# Fitting a helical minibinder to a RiboL-PSP-HEPN protein

The target was a RiboL-PSP-HEPN domain-containing protein from *Pandoraea*, and the sequence used may represent a single domain. The binding site lay across several helices and a short loop, a surface of mixed nonpolar and charged side chains.

Target sequence: MDDVDAMTVIHDYLAENKLRARSLDDVLRSKVVSSVSAFDRLLHDVIHTGMVDIYAGQRASTPKYLGETIPIGIVVRLKVAGDSPNDNVFSRTIQNKLRALSFQSPDKVADGLSYIWAENRKWQKIAAVMGEDETYVRATLETIVRRRNSIAHEADMDAEYKFKRSIDLQLTTDFARFIRKLGETIHGLVH

Starting binder, 65 residues: RSLSSMTDEELEELEERAVEEAKRRIREAEESGASEEEKELAVAKLVAFLEKLFMEVFFVRIRRN

The two are predicted to dock like this:
Amino acid sequence: MDDVDAMTVIHDYLAENKLRARSLDDVLRSKVVSSVSAFDRLLHDVIHTGMVDIYAGQRASTPKYLGETIPIGIVVRLKVAGDSPNDNVFSRTIQNKLRALSFQSPDKVADGLSYIWAENRKWQKIAAVMGEDETYVRATLETIVRRRNSIAHEADMDAEYKFKRSIDLQLTTDFARFIRKLGETIHGLVH
Amino acid sequence: RSLSSMTDEELEELEERAVEEAKRRIREAEESGASEEEKELAVAKLVAFLEKLFMEVFFVRIRRN
């Protein structure tokens, strides 16, 4: 079944039964928020795995990887660490460093991918594989992230005083499909 | 049944059924004598469940590509 058709049926049913507007739109809002969160998590996973592979000698290093720093205390722990799956010092160190970063805006995505991918024209390569114009791809990602940010702000407001922007079923579906395609493209290029 | 064993078509159907079930439960909460706070909590739990499901399906489908 087509995702667009399923979302249309759900939206029409809720509107016909006069459910409260916030309940109806919250399903659509969850799709946008989830799509951006999944993309950010995918980028974290891909970059983390790639850096661990570089450390293990299984992937070519990059200038950005080689320029990264770690505290002297971690260097000491690396010298005494075993290869236990639960005690991988390097992997946990990188995970903690990356946790402070977000990979959502086009510049942040490209910067993060530079740890594991030396390509100088990253967005051009990504857009080419997607079959899309580079300017369109970057602008669309920025628009989706801005919409997610506004949804998060609206969710923090008191229900009595909040004015939530309406959310369009077609646009929500298009955003989710774009984010999925973008994630697939990046994963395929750097995995 | 594991999500990883489901086809893309089965995953789309699962997401559809999950949304339909959320709609049903929201309707039931509206028709109950529950307080506004109890109804809001029920909706929040359903949305949180859907967000988790969408996340899991996203990664299952990414790994197949």

Every structure and binding effect described here was computed rather than measured. In each round, a script made one or more swaps in the parent, the best binder up to that point.

## The second helix and its tail

Round 1 changed valine 47 to methionine, for a predicted gain that made this variant the parent. The model had been unable to place the starting binder reliably, but now Met47, on the binder's second helix, rested against target Asp26 and Val27. Its longer, flexible side chain probably reached a surface that valine could not.

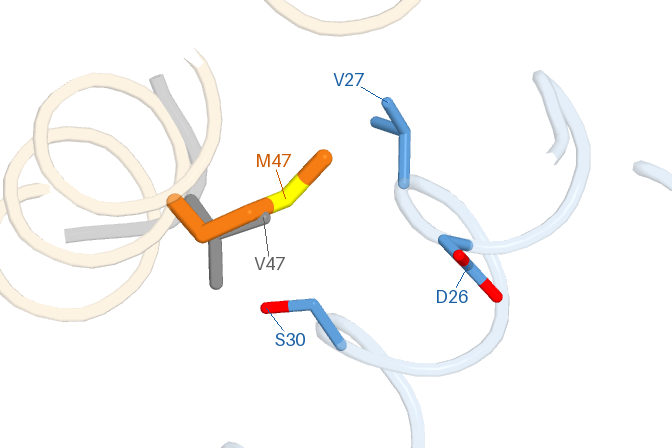
Valine 47 to methionine near target Asp26, Val27 and Ser30, with the old binder laid onto the new pose, the old side chain gray, the new one orange and target residues blue. Dashes in these pictures mark polar contacts in a single prediction; a bond that most other predictions lack is treated as absent in the text.

Round 2 swapped isoleucine 62 to threonine and underperformed badly in silico. Binder Ile62 had nestled against target Leu42, Gly183, Glu184 and His187, whereas the variant had no dependable pose. A smaller side chain bearing a hydroxyl may have been too polar for this patch.

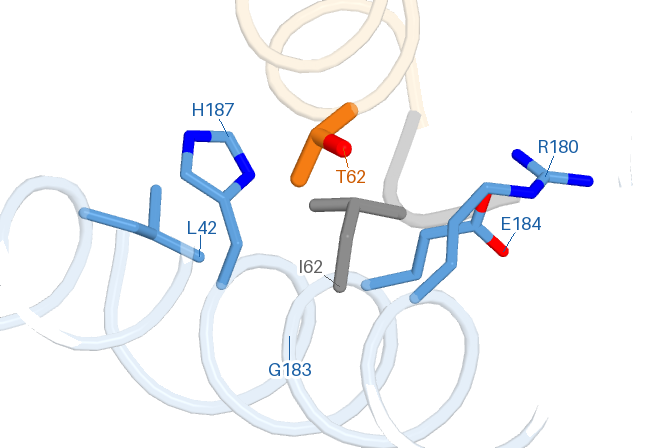
Isoleucine 62 to threonine beside target Leu42, Gly183, Glu184 and His187.

In round 3, glutamate 51 to methionine and methionine 55 to valine together gave a large predicted loss. Binder Glu51 had only grazed target Ser30 and Ser34, while binder Met55 had covered target Ser37 and Ala38. Docking became uncertain, possibly because valine was too short, although neither swap was isolated.

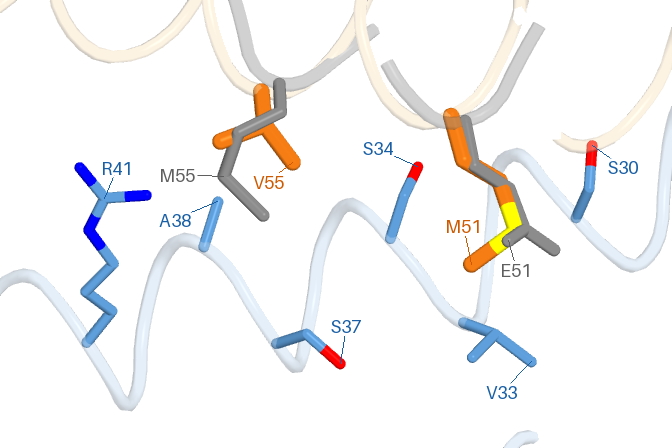
Glutamate 51 to methionine and methionine 55 to valine, with target Ser30, Ser34, Ser37 and Ala38.

Round 4 combined glutamate 12 to aspartate, glutamate 51 to methionine and asparagine 65 to glutamine, and was computed to be unfavorable. Binder Glu12 had brushed target Arg180, and Asn65, in the binder's tail, had leaned on target Glu184. These modest contacts did not explain why the variant lacked a reliable pose.

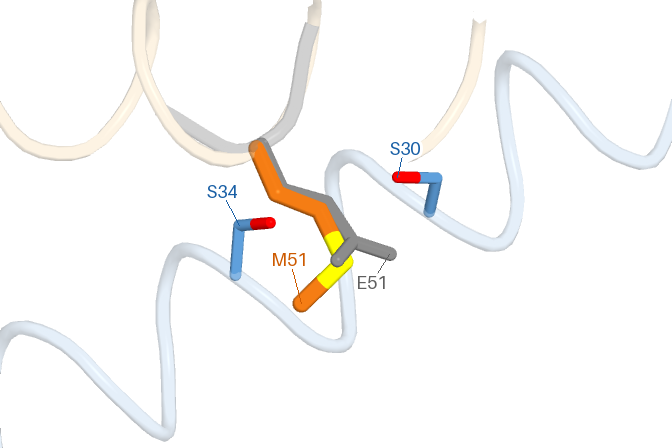
Glutamate 51 to methionine near target Ser30 and Ser34, overlaid on the parent's pose.

Round 5 changed leucine 50 to isoleucine, phenylalanine 54 to threonine and isoleucine 62 to valine; the variant outperformed the parent in silico and replaced it. The pose shifted, and binder position 50 moved from target Val27 to Lys31. Binder Thr54 kept phenylalanine's contacts with target Lys31 and Ser34 and added a hydrogen bond to that lysine, while binder Val62 retained isoleucine's partners. Binder Glu16 also gained a salt bridge to target Arg177. No single swap could be credited.

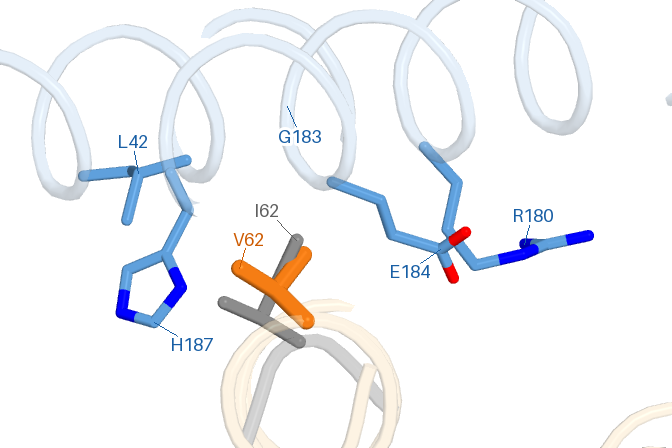
Isoleucine 62 to valine among target Leu42, Gly183, Glu184 and His187.

## The face toward the target's N-terminal helix

Round 6 brought glutamate 16 to aspartate, alanine 44 to methionine and glutamate 51 to methionine, a predicted gain that was carried forward. The pose shifted again. Binder Ala44 had lacked a steady partner, but Met44 lay along target Met7, Ile10, His11 and Leu14, and binder Met51 reached target Ile10 as well as Ser34. This largely nonpolar packing may have outweighed the salt bridge lost when binder Asp16 merely skimmed target Arg177. The same swap at position 51 had appeared in two rejected variants, a reminder that a group's outcome need not describe each member.

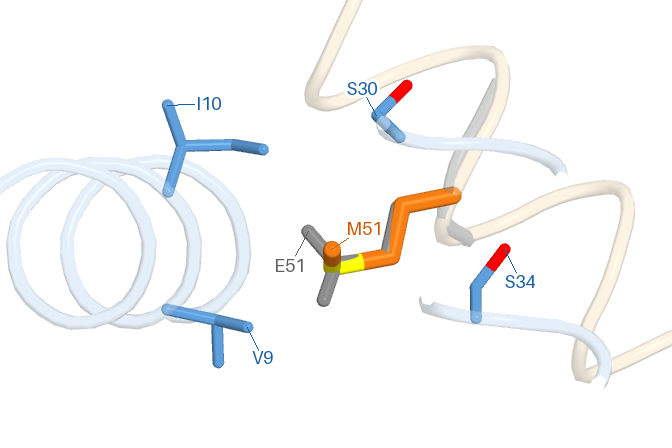
Glutamate 51 to methionine near target Val9, Ile10, Ser30 and Ser34, with the old binder laid onto the new pose.

Round 7 tried methionine 44 to threonine, methionine 51 to asparagine and lysine 52 to isoleucine, leaving a design much less likely to bind, by the model. No convincing complex emerged. Short polar residues probably could not replace the two methionines' packing, but the swaps also removed binder Lys52, which had hydrogen-bonded to the backbone of target Met1.

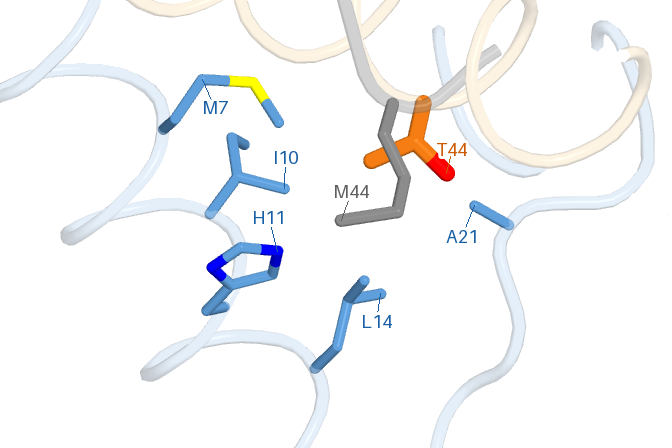
Methionine 44 to threonine by target Met7, Ile10, His11 and Leu14, overlaid on the parent's pose.

In round 8, aspartate 16 to tyrosine, isoleucine 26 to serine and lysine 52 to glutamine were computed to be strongly unfavorable. The binder's placement became uncertain. Ile26, on its first helix, had made a nonpolar contact with target Leu24 that serine would mimic poorly, though either other swap could have contributed.

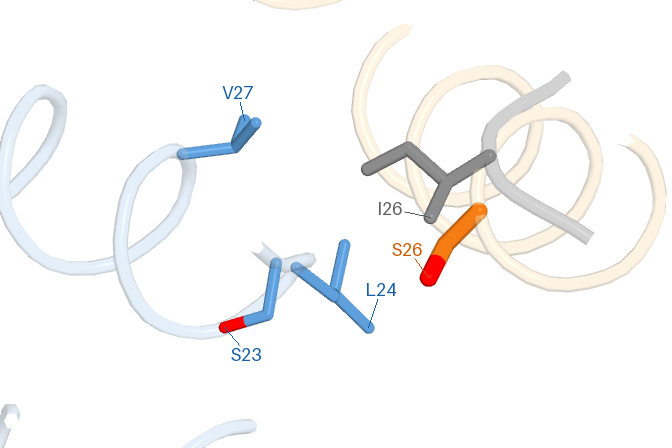
Isoleucine 26 to serine near target Ser23, Leu24 and Val27, overlaid on the parent's pose.

## The center of the interface

Round 9 swapped phenylalanine 58 to arginine, at a large predicted loss. The binder's ring had sat among target Ala38, Phe39, Leu42, Ile179 and Arg180, and without it the model found no trustworthy pose. Arginine would put a positive charge into a mostly hydrophobic pocket, beside another arginine, which plausibly explained the result.

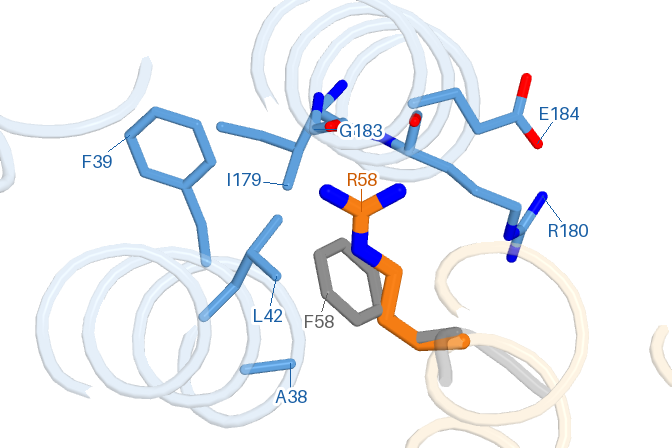
Phenylalanine 58 to arginine amid target Ala38, Phe39, Leu42, Ile179 and Arg180, overlaid on the parent's pose.

Round 10, threonine 54 to tryptophan, greatly underperformed in silico. Binder Thr54 had hydrogen-bonded to target Lys31 and fitted against target Ser34 and Ser35. The variant could not be docked reliably, perhaps because the bulky indole crowded this spot.

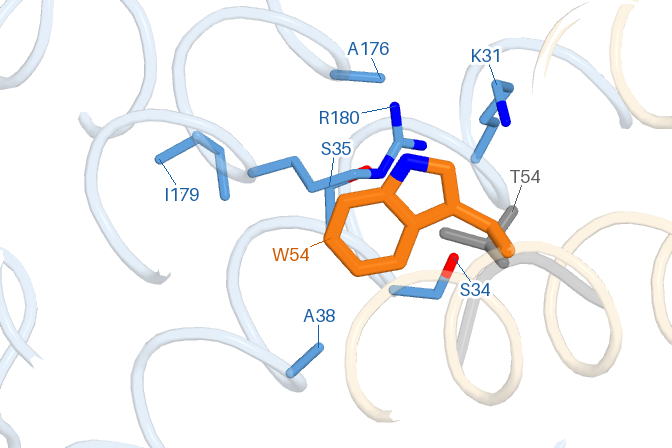
Threonine 54 to tryptophan near target Lys31, Ser34, Ser35 and Ile179, overlaid on the parent's pose.

Round 11 changed threonine 54 to valine, and the predicted loss was large. Here too the pose became uncertain. Valine has nearly threonine's shape, with a methyl in place of the hydroxyl, so the comparison suggested that the hydrogen bond to target Lys31 mattered and that small size was not enough.

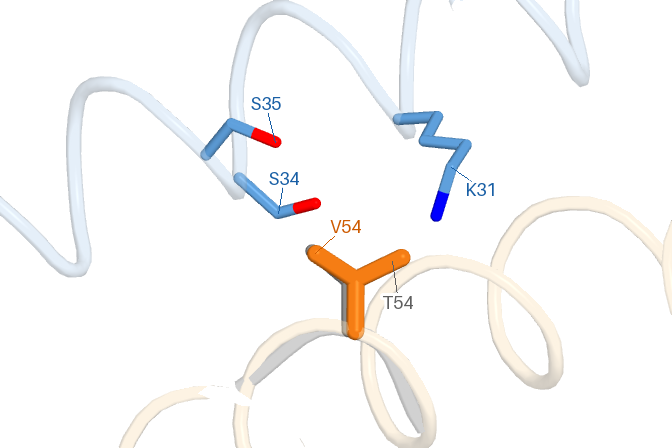
Threonine 54 to valine beside target Lys31, Ser34 and Ser35, overlaid on the parent's pose.

## The flanks of the interface

Round 12 paired alanine 48 to leucine with asparagine 65 to glutamine, giving a new parent that was more likely to bind, by the model. Binder position 48 traded target Ala6 for light contact with Ile10 and Leu14, while binder Gln65 stayed on target Glu184. Binder Met47 and Met51 picked up target Leu19 and Tyr13, respectively, but binder Met44 lost target Met7 and His11. These mixed changes offered no clear cause.

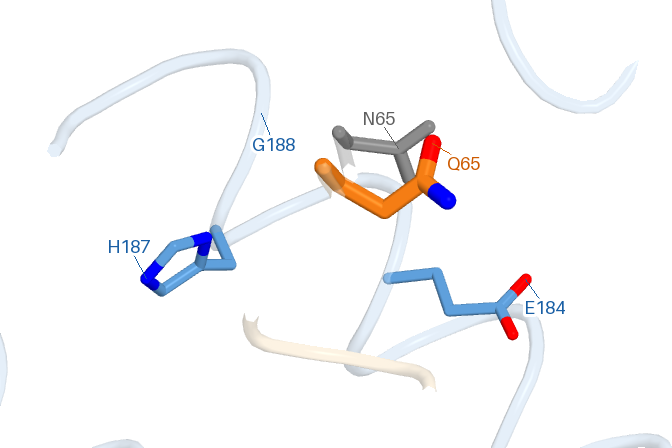
Asparagine 65 to glutamine with target Glu184, His187 and Gly188.

Round 13 combined valine 43 to histidine, leucine 46 to tryptophan and threonine 54 to glutamine, and was computed to be highly unfavorable. Binder Val43 had lain against target loop residues Ala21 and Arg22, and binder Leu46 had just reached target Val27. All three replacements were larger, so crowding or a disturbed bond to target Lys31 might explain the absence of a credible pose.

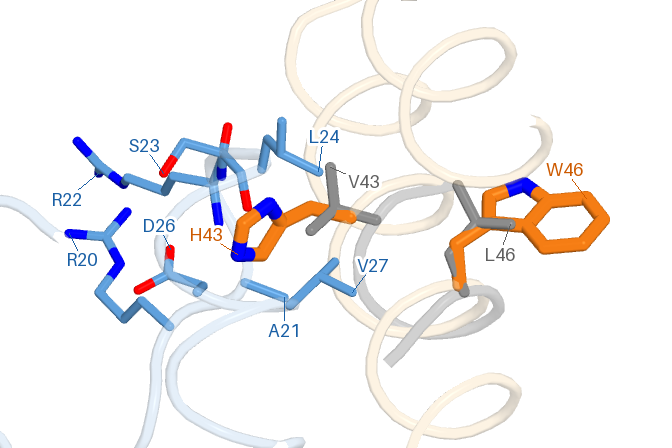
Valine 43 to histidine and leucine 46 to tryptophan near target Ala21, Arg22 and Val27, overlaid on the parent's pose.

Round 14 swapped glutamine 65 to glycine and underperformed in silico. The binder's tail left target Glu184 and only brushed His187 and His191, while binder Arg63 lost its salt bridge to target Asp45. Glycine's flexibility may have loosened this end.

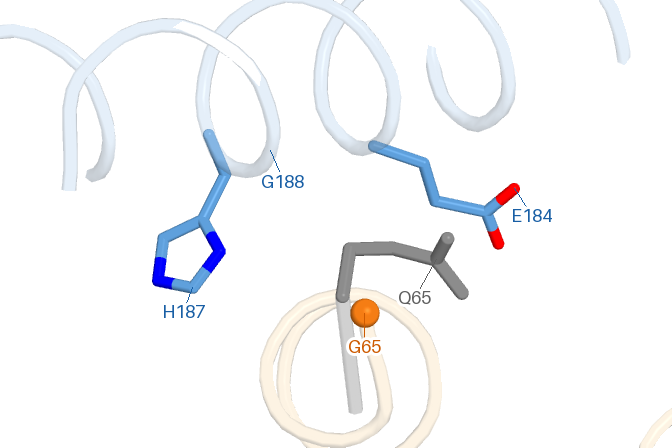
Glutamine 65 to glycine with target Glu184, His187 and Gly188.

## The first helix and its surroundings

Round 15 changed lysine 23 to glutamine and was computed to be about neutral, so the parent stayed. Both side chains rested on target Leu24, suggesting that this contact used their methylene groups and did not need a charge.

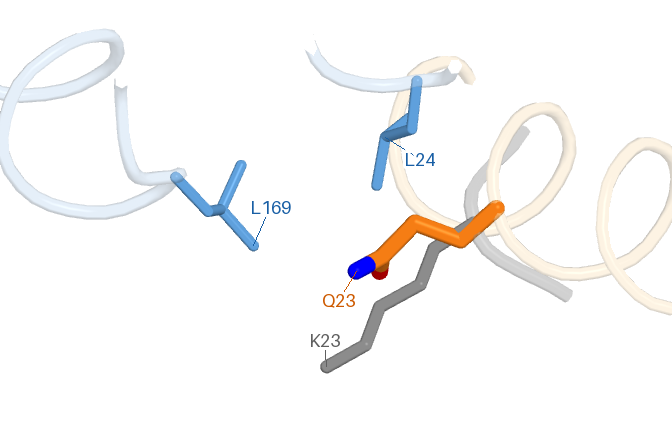
Lysine 23 to glutamine near target Leu24 and Leu169.

Round 16 introduced glutamate 12 to tyrosine, lysine 23 to tyrosine and methionine 55 to lysine, for a large predicted loss. Binder Tyr12 still touched target Arg177 and Arg180 but could not form glutamate's salt bridges, and binder Lys55 lost methionine's contact with target Ala38. Binder Tyr23 additionally reached target Leu28, which apparently did not compensate.

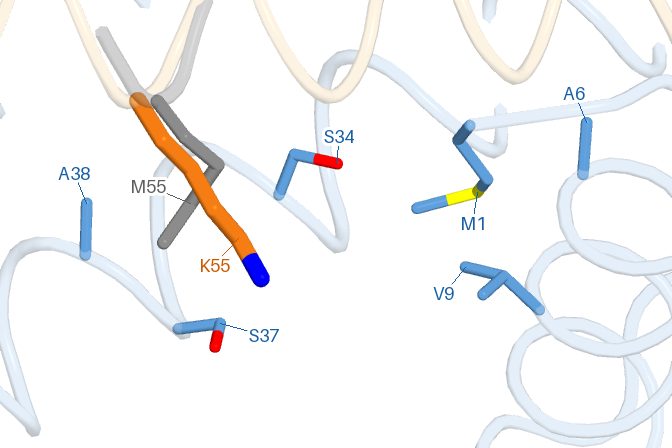
Methionine 55 to lysine near target Ala6, Ser34, Ser37 and Ala38.

In round 17, valine 19 to leucine, glutamate 40 to glycine and arginine 61 to valine were computed to be favorable, and all were kept. Binder Leu19 held target Leu169 but no longer Lys31, and binder Gly40 gave up a salt bridge to target Arg20. Binder Val61 touched target Arg180 without arginine's like charge, at the cost of a salt bridge to target Glu184. Relief of repulsion may have helped, as may new packing of binder Met44 on target Asn17 and Lys18, but the swaps were not tested separately.

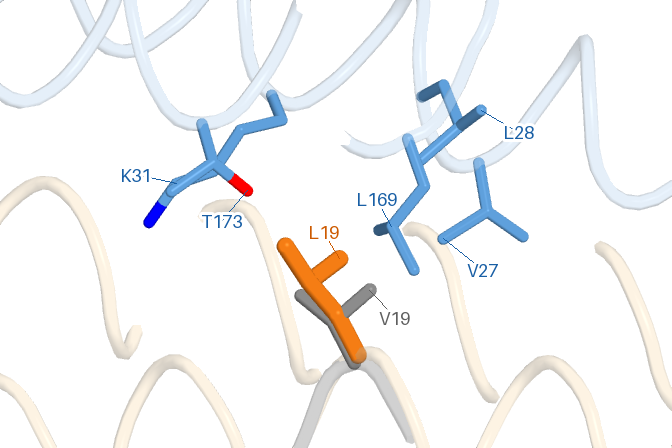
Valine 19 to leucine among target Val27, Leu28, Lys31 and Leu169.

Round 18 changed glutamate 15 to alanine, making the design far less likely to bind, by the model. Binder Glu15 had formed salt bridges to target Lys31 and Arg180, and no reliable pose survived its removal. Its carboxylate probably anchored the first helix between these positive charges.

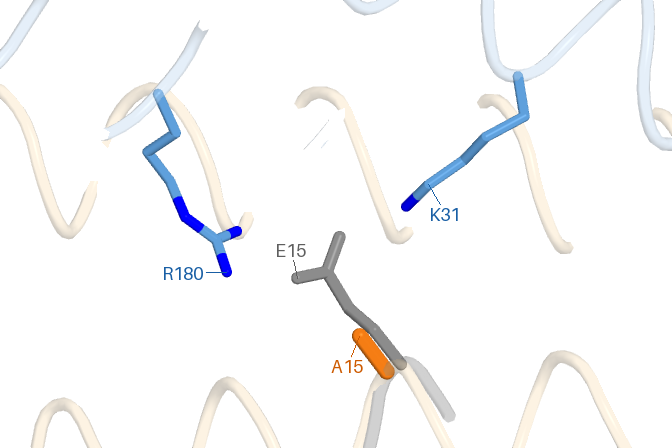
Glutamate 15 to alanine with target Lys31 and Arg180, overlaid on the parent's pose.

## The whole interface

The best design came from round 17 and far outperformed the start in silico. It had accumulated the swaps of rounds 1, 5, 6, 12 and 17, and its interface was predicted with confidence.

Final binder: RSLSSMTDEELEELEDRALEEAKRRIREAEESGASEEEKGLAVMKLMLFIMKLTMEVFFVVVRRQ

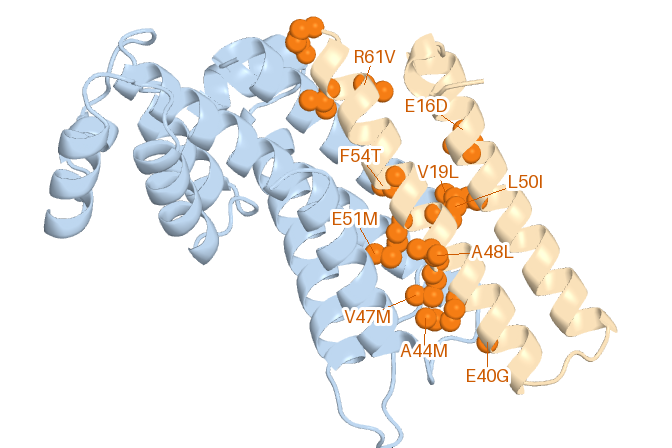
The final complex, with the target pale blue, the binder pale orange and side chains that differ from the start as orange spheres.

The predictions favored a mostly nonpolar face on the binder's second helix. At one end, binder Phe58 filled the pocket around target Phe39 and Leu42, with valine or isoleucine nearby at binder position 62. Long, flexible methionines at binder positions 44, 47, 51 and 55 covered the target's N-terminal helix and its neighbor, although only Met47 was tested alone.

They also favored well-placed polar groups: a small hydroxyl-bearing threonine at binder position 54 for target Lys31, and glutamate at binder position 15 between target Lys31 and Arg180. Binder position 23 accepted lysine or glutamine, and grouped swaps tentatively supported an uncharged residue at 61. By the model, a binder should avoid a positive charge at 58, a small polar residue at 62, glycine at 65, valine or tryptophan at 54, and loss of the acidic side chain at 15.